Engineer: The target is a GCN5-related N-acetyltransferase from Bombilactobacillus, and the starting design is a 71-residue minibinder. How does it sit?

Target: MPLIYLRPSQKTDVPAIMAILTKAKKLLAADQIDQWQNGYPNVEQIQADIQQQISWVLMVNQTIAATAALMLTPEPTYRDIRQGHWHNSQPYATIHRIAVDPQLRGQRLSTILLSNLVTVGLQQQRFNFRVDTHPQNLRMQHVVQQAGFQKRGEIKVTDGLRWAYELNLPVIKA

Starting binder: MKVELDFSDEEDIERFLKEAEKYSGNGKVDKEIFEAYMELVRESGDIDTFLAFFEYLKYYGGEDFNFVIKQ

A model of the two together, with the target as the first chain:
Amino acid sequence: MPLIYLRPSQKTDVPAIMAILTKAKKLLAADQIDQWQNGYPNVEQIQADIQQQISWVLMVNQTIAATAALMLTPEPTYRDIRQGHWHNSQPYATIHRIAVDPQLRGQRLSTILLSNLVTVGLQQQRFNFRVDTHPQNLRMQHVVQQAGFQKRGEIKVTDGLRWAYELNLPVIKA
Amino acid sequence: MKVELDFSDEEDIERFLKEAEKYSGNGKVDKEIFEAYMELVRESGDIDTFLAFFEYLKYYGGEDFNFVIKQ
Repeated sequence: MPLIYLRPSQKTDVPAIMAILTKAKKLLAADQIDQWQNGYPNVEQIQADIQQQISWVLMVNQTIAATAALMLTPEPTYRDIRQGHWHNSQPYATIHRIAVDPQLRGQRLSTILLSNLVTVGLQQQRFNFRVDTHPQNLRMQHVVQQAGFQKRGEIKVTDGLRWAYELNLPVIKA
Repeated sequence: MKVELDFSDEEDIERFLKEAEKYSGNGKVDKEIFEAYMELVRESGDIDTFLAFFEYLKYYGGEDFNFVIKQ
């Protein structure tokens, strides 16, 4: 049974993270989804996420199998949600740049990645989580729905429309 | 002169790694990230890792970048 755990990304993880992103970009292109086809996410973005201490990797034994950013500051593009509304205005965390190595059976690892990120967010006093994905990205839509996220509306990012999802957890009193 | 590469071809991979050494300590690429790339590509043999390294050198390598992927 493999050891699976989440840890902060390190600068020396950048090559493995970029290899996973390269695989993810190829899958998006193969599905004719125009997300991540203009160089983003790039090394500069991943280095910035690491510098801001928001970059994470999911380990399967000694192999980096997945990555994401857990952003604890407000996401400006989420202010102008349309065709719906966020159900909670309290502090939230946003999960960005989610990618799982497709050669490592993505659905199971995606669930573990999101579960661990939610746990990290809870320790940072975030009980609400937000994520967005491309309307044609059926795999990511399924992953976030299986993790308990619900669609809340639409947002516009630089290169198009995204569907917005939210997970609202109960606040547990001390 | 351009170095033409097919990352499914072991000879082209070896040529790429040999030519990529010119970036070691050249002041343009981050030394720690470059060395981590070299270690990973030598151990993994994964074509997507070679492609990621190719794109890294393309973006940061400046005028010294002379690689091209074969059609």

Analyst: All structures and binding outcomes here are computed predictions, not measurements. The binder's second helix lies against target Lys11, Thr12, Pro15, Ala16 and Gln47. Its third meets target Met18, Thr22, Lys23, Lys26, Val43 and Glu44. Binder Asp30, Asp46 and Asp48 form salt bridges with target Lys11, Lys23 and Lys26, respectively.

Engineer: The first trial puts phenylalanine in place of binder Tyr37, which touches target Pro15, and glycine in place of Ala52, which touches target Met18. Does affinity rise or fall?

Analyst: It is predicted to fall. Phe37 reaches target Val14, Pro15 and Met18, but Gly52 only grazes Met18. Glycine removes a methyl group and tends to destabilize helices, which may explain the loss.

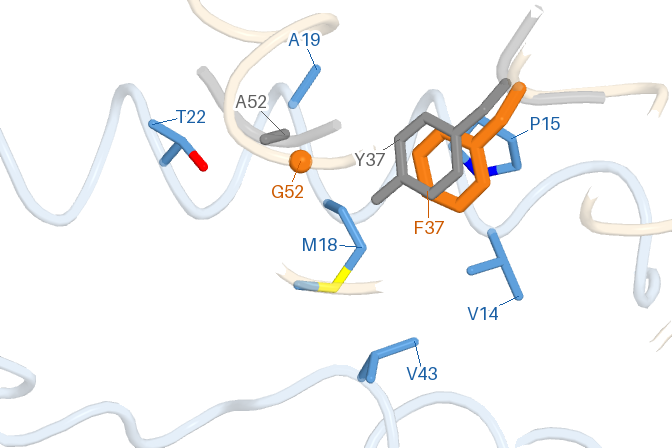
Phenylalanine and glycine in place of binder Tyr37 and Ala52 near target Pro15 and Met18, with old side chains gray, new ones orange and target residues blue. In every panel, a dashed line is a polar contact in that particular model; the description keeps to bonds found in a majority of the models.

Engineer: Should I prioritize methionine in place of binder Glu32, which rests against target Lys11 and Thr12, with glutamine in place of Tyr59, which hydrogen-bonds to target Glu44?

Analyst: No, predicted binding drops sharply, and no reliable pose emerges. Losing either the acid beside a lysine or the tyrosine's hydrogen bond could be responsible.

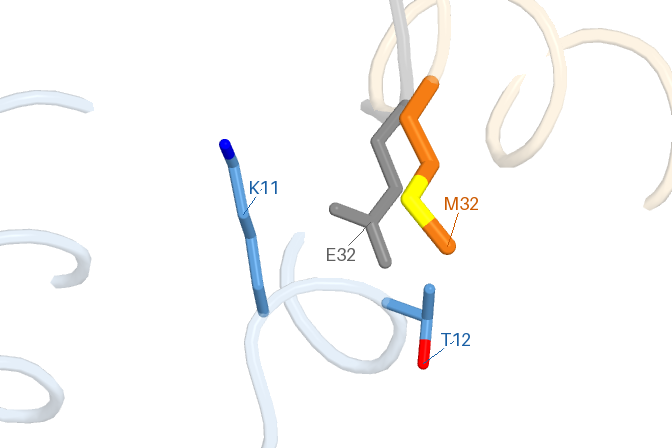
Methionine in place of binder Glu32, overlaid on the earlier pose, beside target Lys11 and Thr12.

Engineer: Would methionine alone in place of binder Tyr37, against target Pro15, hurt binding?

Analyst: Yes, it's predicted to hurt badly, leaving the binder's position uncertain. Proline packs well against flat aromatic rings, and a flexible chain is probably a poor substitute.

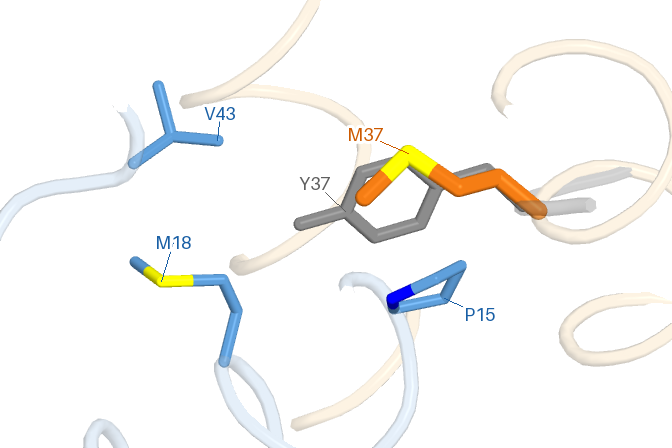
Methionine in place of binder Tyr37, near target Pro15, Met18 and Val43.

Engineer: Take glutamate in place of binder Asp30 and phenylalanine in place of Asp46, the partners of target Lys11 and Lys23. Is affinity gained or lost?

Analyst: Much is lost in the prediction, and no dependable pose remains. Glutamate keeps the charge but lengthens the side chain, while phenylalanine cannot form a salt bridge. Either might unsettle its loop.

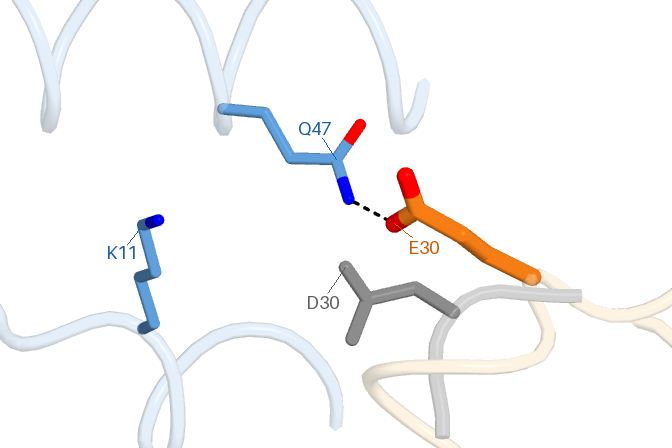
Glutamate in place of binder Asp30, near target Lys11 and Gln47.

Engineer: Is tyrosine in place of binder Glu32, with phenylalanine in place of Asp48, worth prioritizing? The old residues contact target Lys11 and Thr12, and Thr22, Lys23 and Lys26, respectively.

Analyst: No, expected binding is far weaker, with no trustworthy pose. Removing two acids that face lysines may cost too much, though their effects can't be separated.

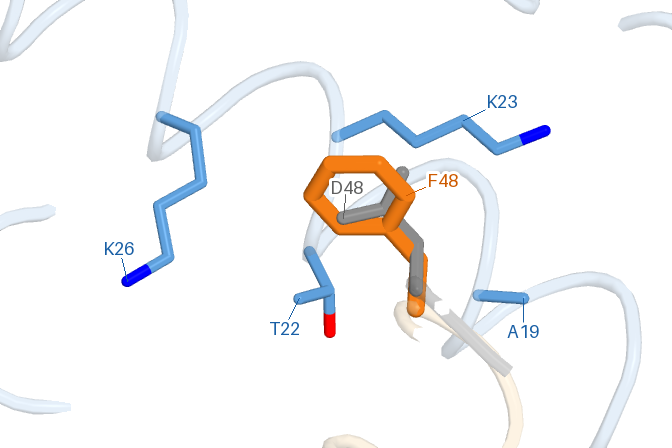
Phenylalanine in place of binder Asp48, near target Ala19, Thr22, Lys23 and Lys26.

Engineer: Would it hurt to put asparagine in place of binder Asp9, which has no steady target contact, and phenylalanine in place of Tyr37, on target Pro15?

Analyst: No, it's predicted to help, and this becomes the best design so far. Phe37 touches target Pro15, Met18 and Val43, although binder Asp46 loses its salt bridge. Asn9 makes no steady contact. A ring without a hydroxyl plausibly suits this nonpolar patch, but neither mutation is tested alone.

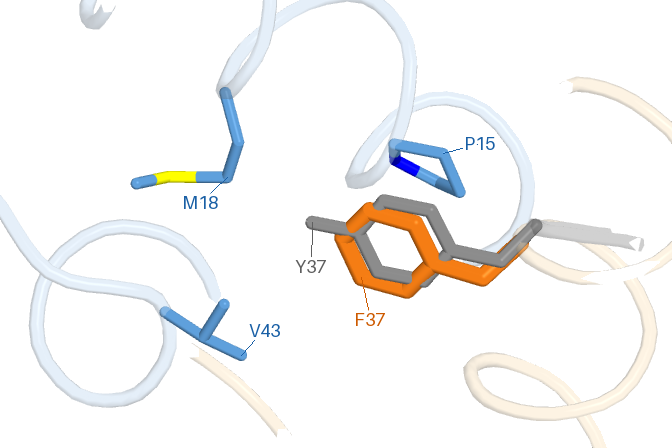
Phenylalanine in place of binder Tyr37, near target Pro15, Met18 and Val43.

Engineer: On that design, does tryptophan in place of binder Asp48 gain or lose affinity? The aspartate touches target Thr22 and Lys23 and pairs with Lys26.

Analyst: It gains predicted affinity and is carried forward. Trp48 covers target Ala19, Thr22, Lys23 and Lys26, and binder Asp30 adds a hydrogen bond to target Gln47. The broad ring probably offsets the lost salt bridge by lying against the lysines' hydrocarbon stems.

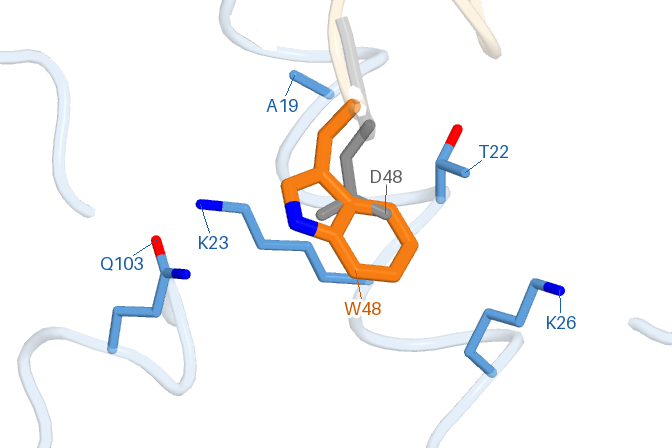
Tryptophan in place of binder Asp48, near target Ala19, Thr22, Lys23 and Lys26.

Engineer: The next trial puts lysines in place of binder Glu35 and Glu43, aspartate in place of Thr49 and phenylalanine in place of Tyr56. Neither glutamate has a steady contact, Thr49 brushes target Pro15 and Ala19, and Tyr56 touches target Val43. Should I prioritize it?

Analyst: No, modelled binding falls steeply. Phe56 touches target Met18 and Val43, Asp49 grazes Ala19, and the new lysines make no steady contact. Binder Asp30 loses its hydrogen bond. Added positive charge near a lysine-bearing site, or an acid beside nonpolar Ala19, might be the cost.

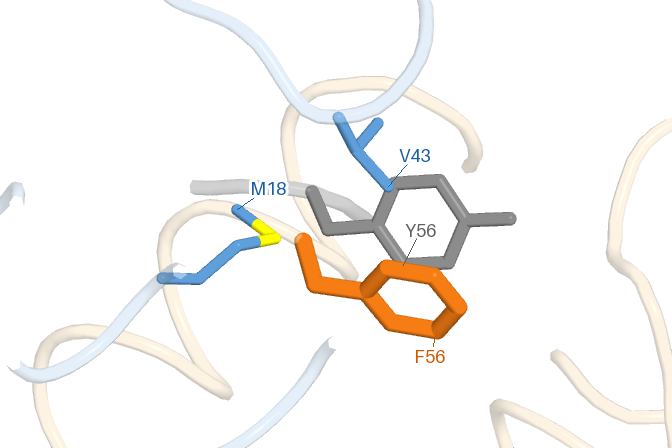
Phenylalanine in place of binder Tyr56, near target Met18 and Val43.

Engineer: Would leucine in place of binder Tyr23, a first-helix residue without steady target contact, hurt?

Analyst: No real effect is predicted, and the best design so far stands. Leu23 also stays off the target, which probably explains the tolerance.

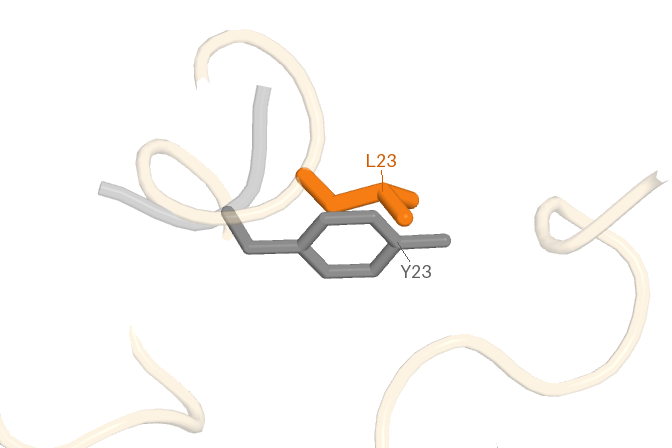
Leucine in place of binder Tyr23, with no target residue close enough to draw.

Engineer: Consider lysine in place of binder Asp30, glutamate in place of Ala36, tryptophan in place of Phe37 and tyrosine in place of Leu51. On the target, Asp30 holds Lys11 and Gln47, Ala36 meets Thr12 and Pro15, Phe37 meets Pro15, Met18 and Val43, and Leu51 grazes Thr22. What happens to affinity?

Analyst: It is predicted to plunge, and the pose becomes unreliable. Lys30 could repel target Lys11, and the larger residues at 36 and 37 could crowd Pro15. No single mutation can be blamed.

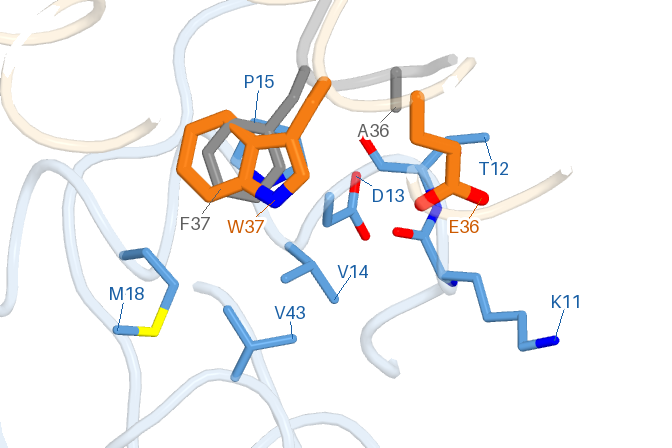
Tryptophan and glutamate in place of binder Phe37 and Ala36, overlaid on the earlier pose, near target Thr12, Pro15 and Met18.

Engineer: Should I prioritize tyrosine in place of binder Leu40, on target Pro15 and Ala16, with threonine in place of Trp48, on target Ala19, Thr22, Lys23 and Lys26?

Analyst: No, computed binding is much weaker. Tyr40 keeps the leucine's contacts, but Thr48 reaches only Thr22. Threonine offers the lysines neither a broad face nor a negative charge, a likely cause, though Tyr40 may contribute.

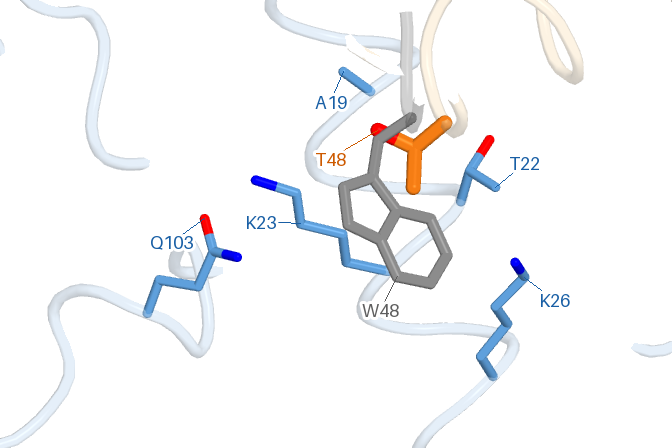
Threonine in place of binder Trp48, near target Thr22, Lys23 and Lys26.

Engineer: Would histidine in place of that same Trp48 hurt, together with valine in place of binder Thr49, which brushes target Pro15 and Ala19?

Analyst: No, predicted binding is about level, so neither mutation is kept. His48 touches the same target residues as tryptophan, Val49 grazes Ala19, and binder Asp46 regains its bridge to target Lys23. The smaller ring appears sufficient here.

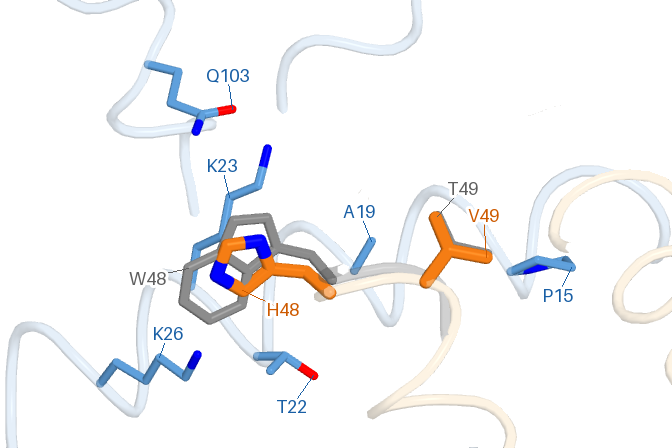
Histidine and valine in place of binder Trp48 and Thr49, near target Ala19, Thr22, Lys23 and Lys26.

Engineer: Does affinity rise or fall with valine in place of binder Asp30, the partner of target Lys11 and Gln47, and alanine in place of the lightly touching Thr49?

Analyst: It falls heavily in the prediction, with no convincing pose. Valine can make neither of the aspartate's polar bonds. Every variant replacing Asp30 fares badly, which suggests it matters, although each carries other mutations.

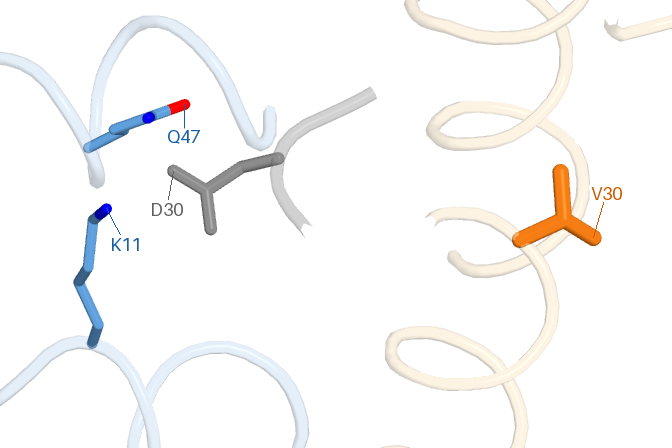
Valine in place of binder Asp30, overlaid on the earlier pose, near target Lys11 and Gln47.

Engineer: Should I prioritize lysine in place of binder Ile33, with threonine in place of Tyr60? Ile33 nestles among target Lys11, Val14, Val43 and Gln47, and Tyr60 hydrogen-bonds to target Glu44.

Analyst: No, expected binding drops drastically, and the binder can't be placed with confidence. Lysine would bring charge into a largely nonpolar contact beside Lys11, and threonine is probably too short to reach Glu44.

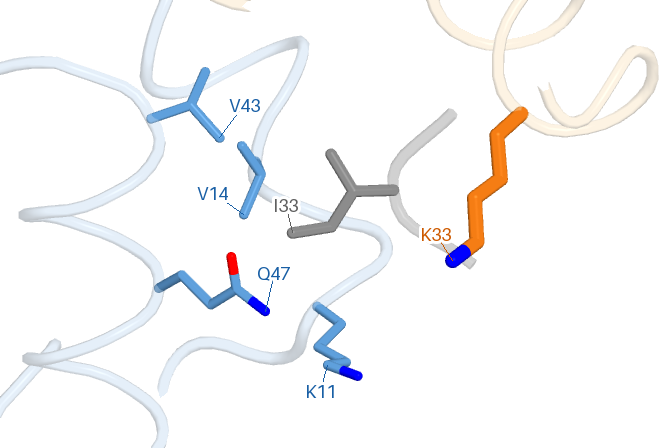
Lysine in place of binder Ile33, overlaid on the earlier pose, near target Lys11, Val14, Val43 and Gln47.

Engineer: Would it hurt to put lysine in place of binder Glu4, isoleucine in place of Leu5, leucine in place of Tyr23 and aspartate in place of Trp48? Only Trp48 steadily touches the target, at Ala19, Thr22, Lys23 and Lys26.

Analyst: No, it's predicted to help, and all four are kept. Asp48 touches target Thr22 and Lys23 and restores the Lys26 salt bridge, while binder Asp46 again pairs with Lys23. The other three make no steady contact. Since tryptophan earlier beat aspartate, the contacts don't fully explain this gain. The distant mutations may help through the fold.

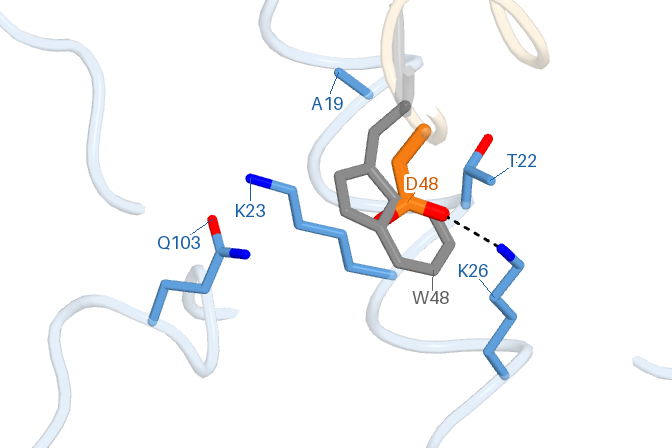
Aspartate in place of binder Trp48, near target Thr22, Lys23 and Lys26.

Engineer: Which design is best overall?

Analyst: That last one, with a confidently modelled interface and far better predicted binding than the start. It carries the new residues Lys4, Ile5, Asn9, Leu23 and Phe37, with Asp48 restored.

Final binder: MKVKIDFSNEEDIERFLKEAEKLSGNGKVDKEIFEAFMELVRESGDIDTFLAFFEYLKYYGGEDFNFVIKQ

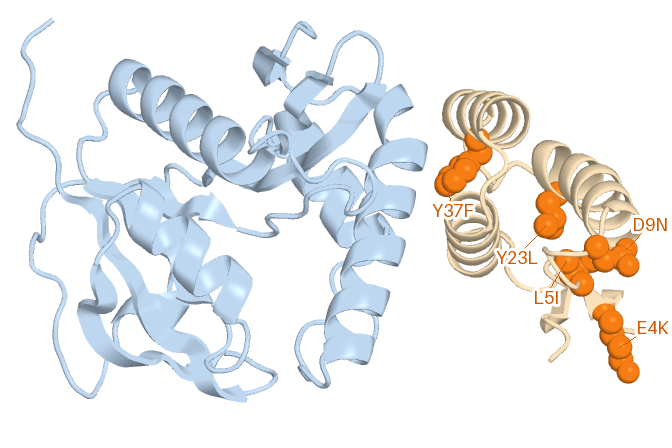
The final complex, with the target pale blue, the binder pale orange and side chains that differ from the start as orange spheres.

Engineer: What does this target want from a binder?

Analyst: The predictions favor a nonpolar center flanked by acids. Binder Phe37 covers target Pro15 and Met18, supported by hydrophobic Ile33 and Leu40 and small Ala36 and Ala52. Binder Asp30 and Glu32 face target Lys11, and Asp46 faces Lys23. Position 48 can meet target Lys23 and Lys26 with aspartate, tryptophan or histidine. Binder tyrosines 56, 59 and 60 gather around target Val43, with the last two hydrogen-bonding to Glu44 and Gln47.

The clearest thing to avoid is methionine at binder position 37. On weaker evidence, from combined mutations, the predictions also disfavor replacing Asp30 or Glu32, charging positions 33 or 36, threonine at 48, glycine at 52 and losing the rings at 59 or 60.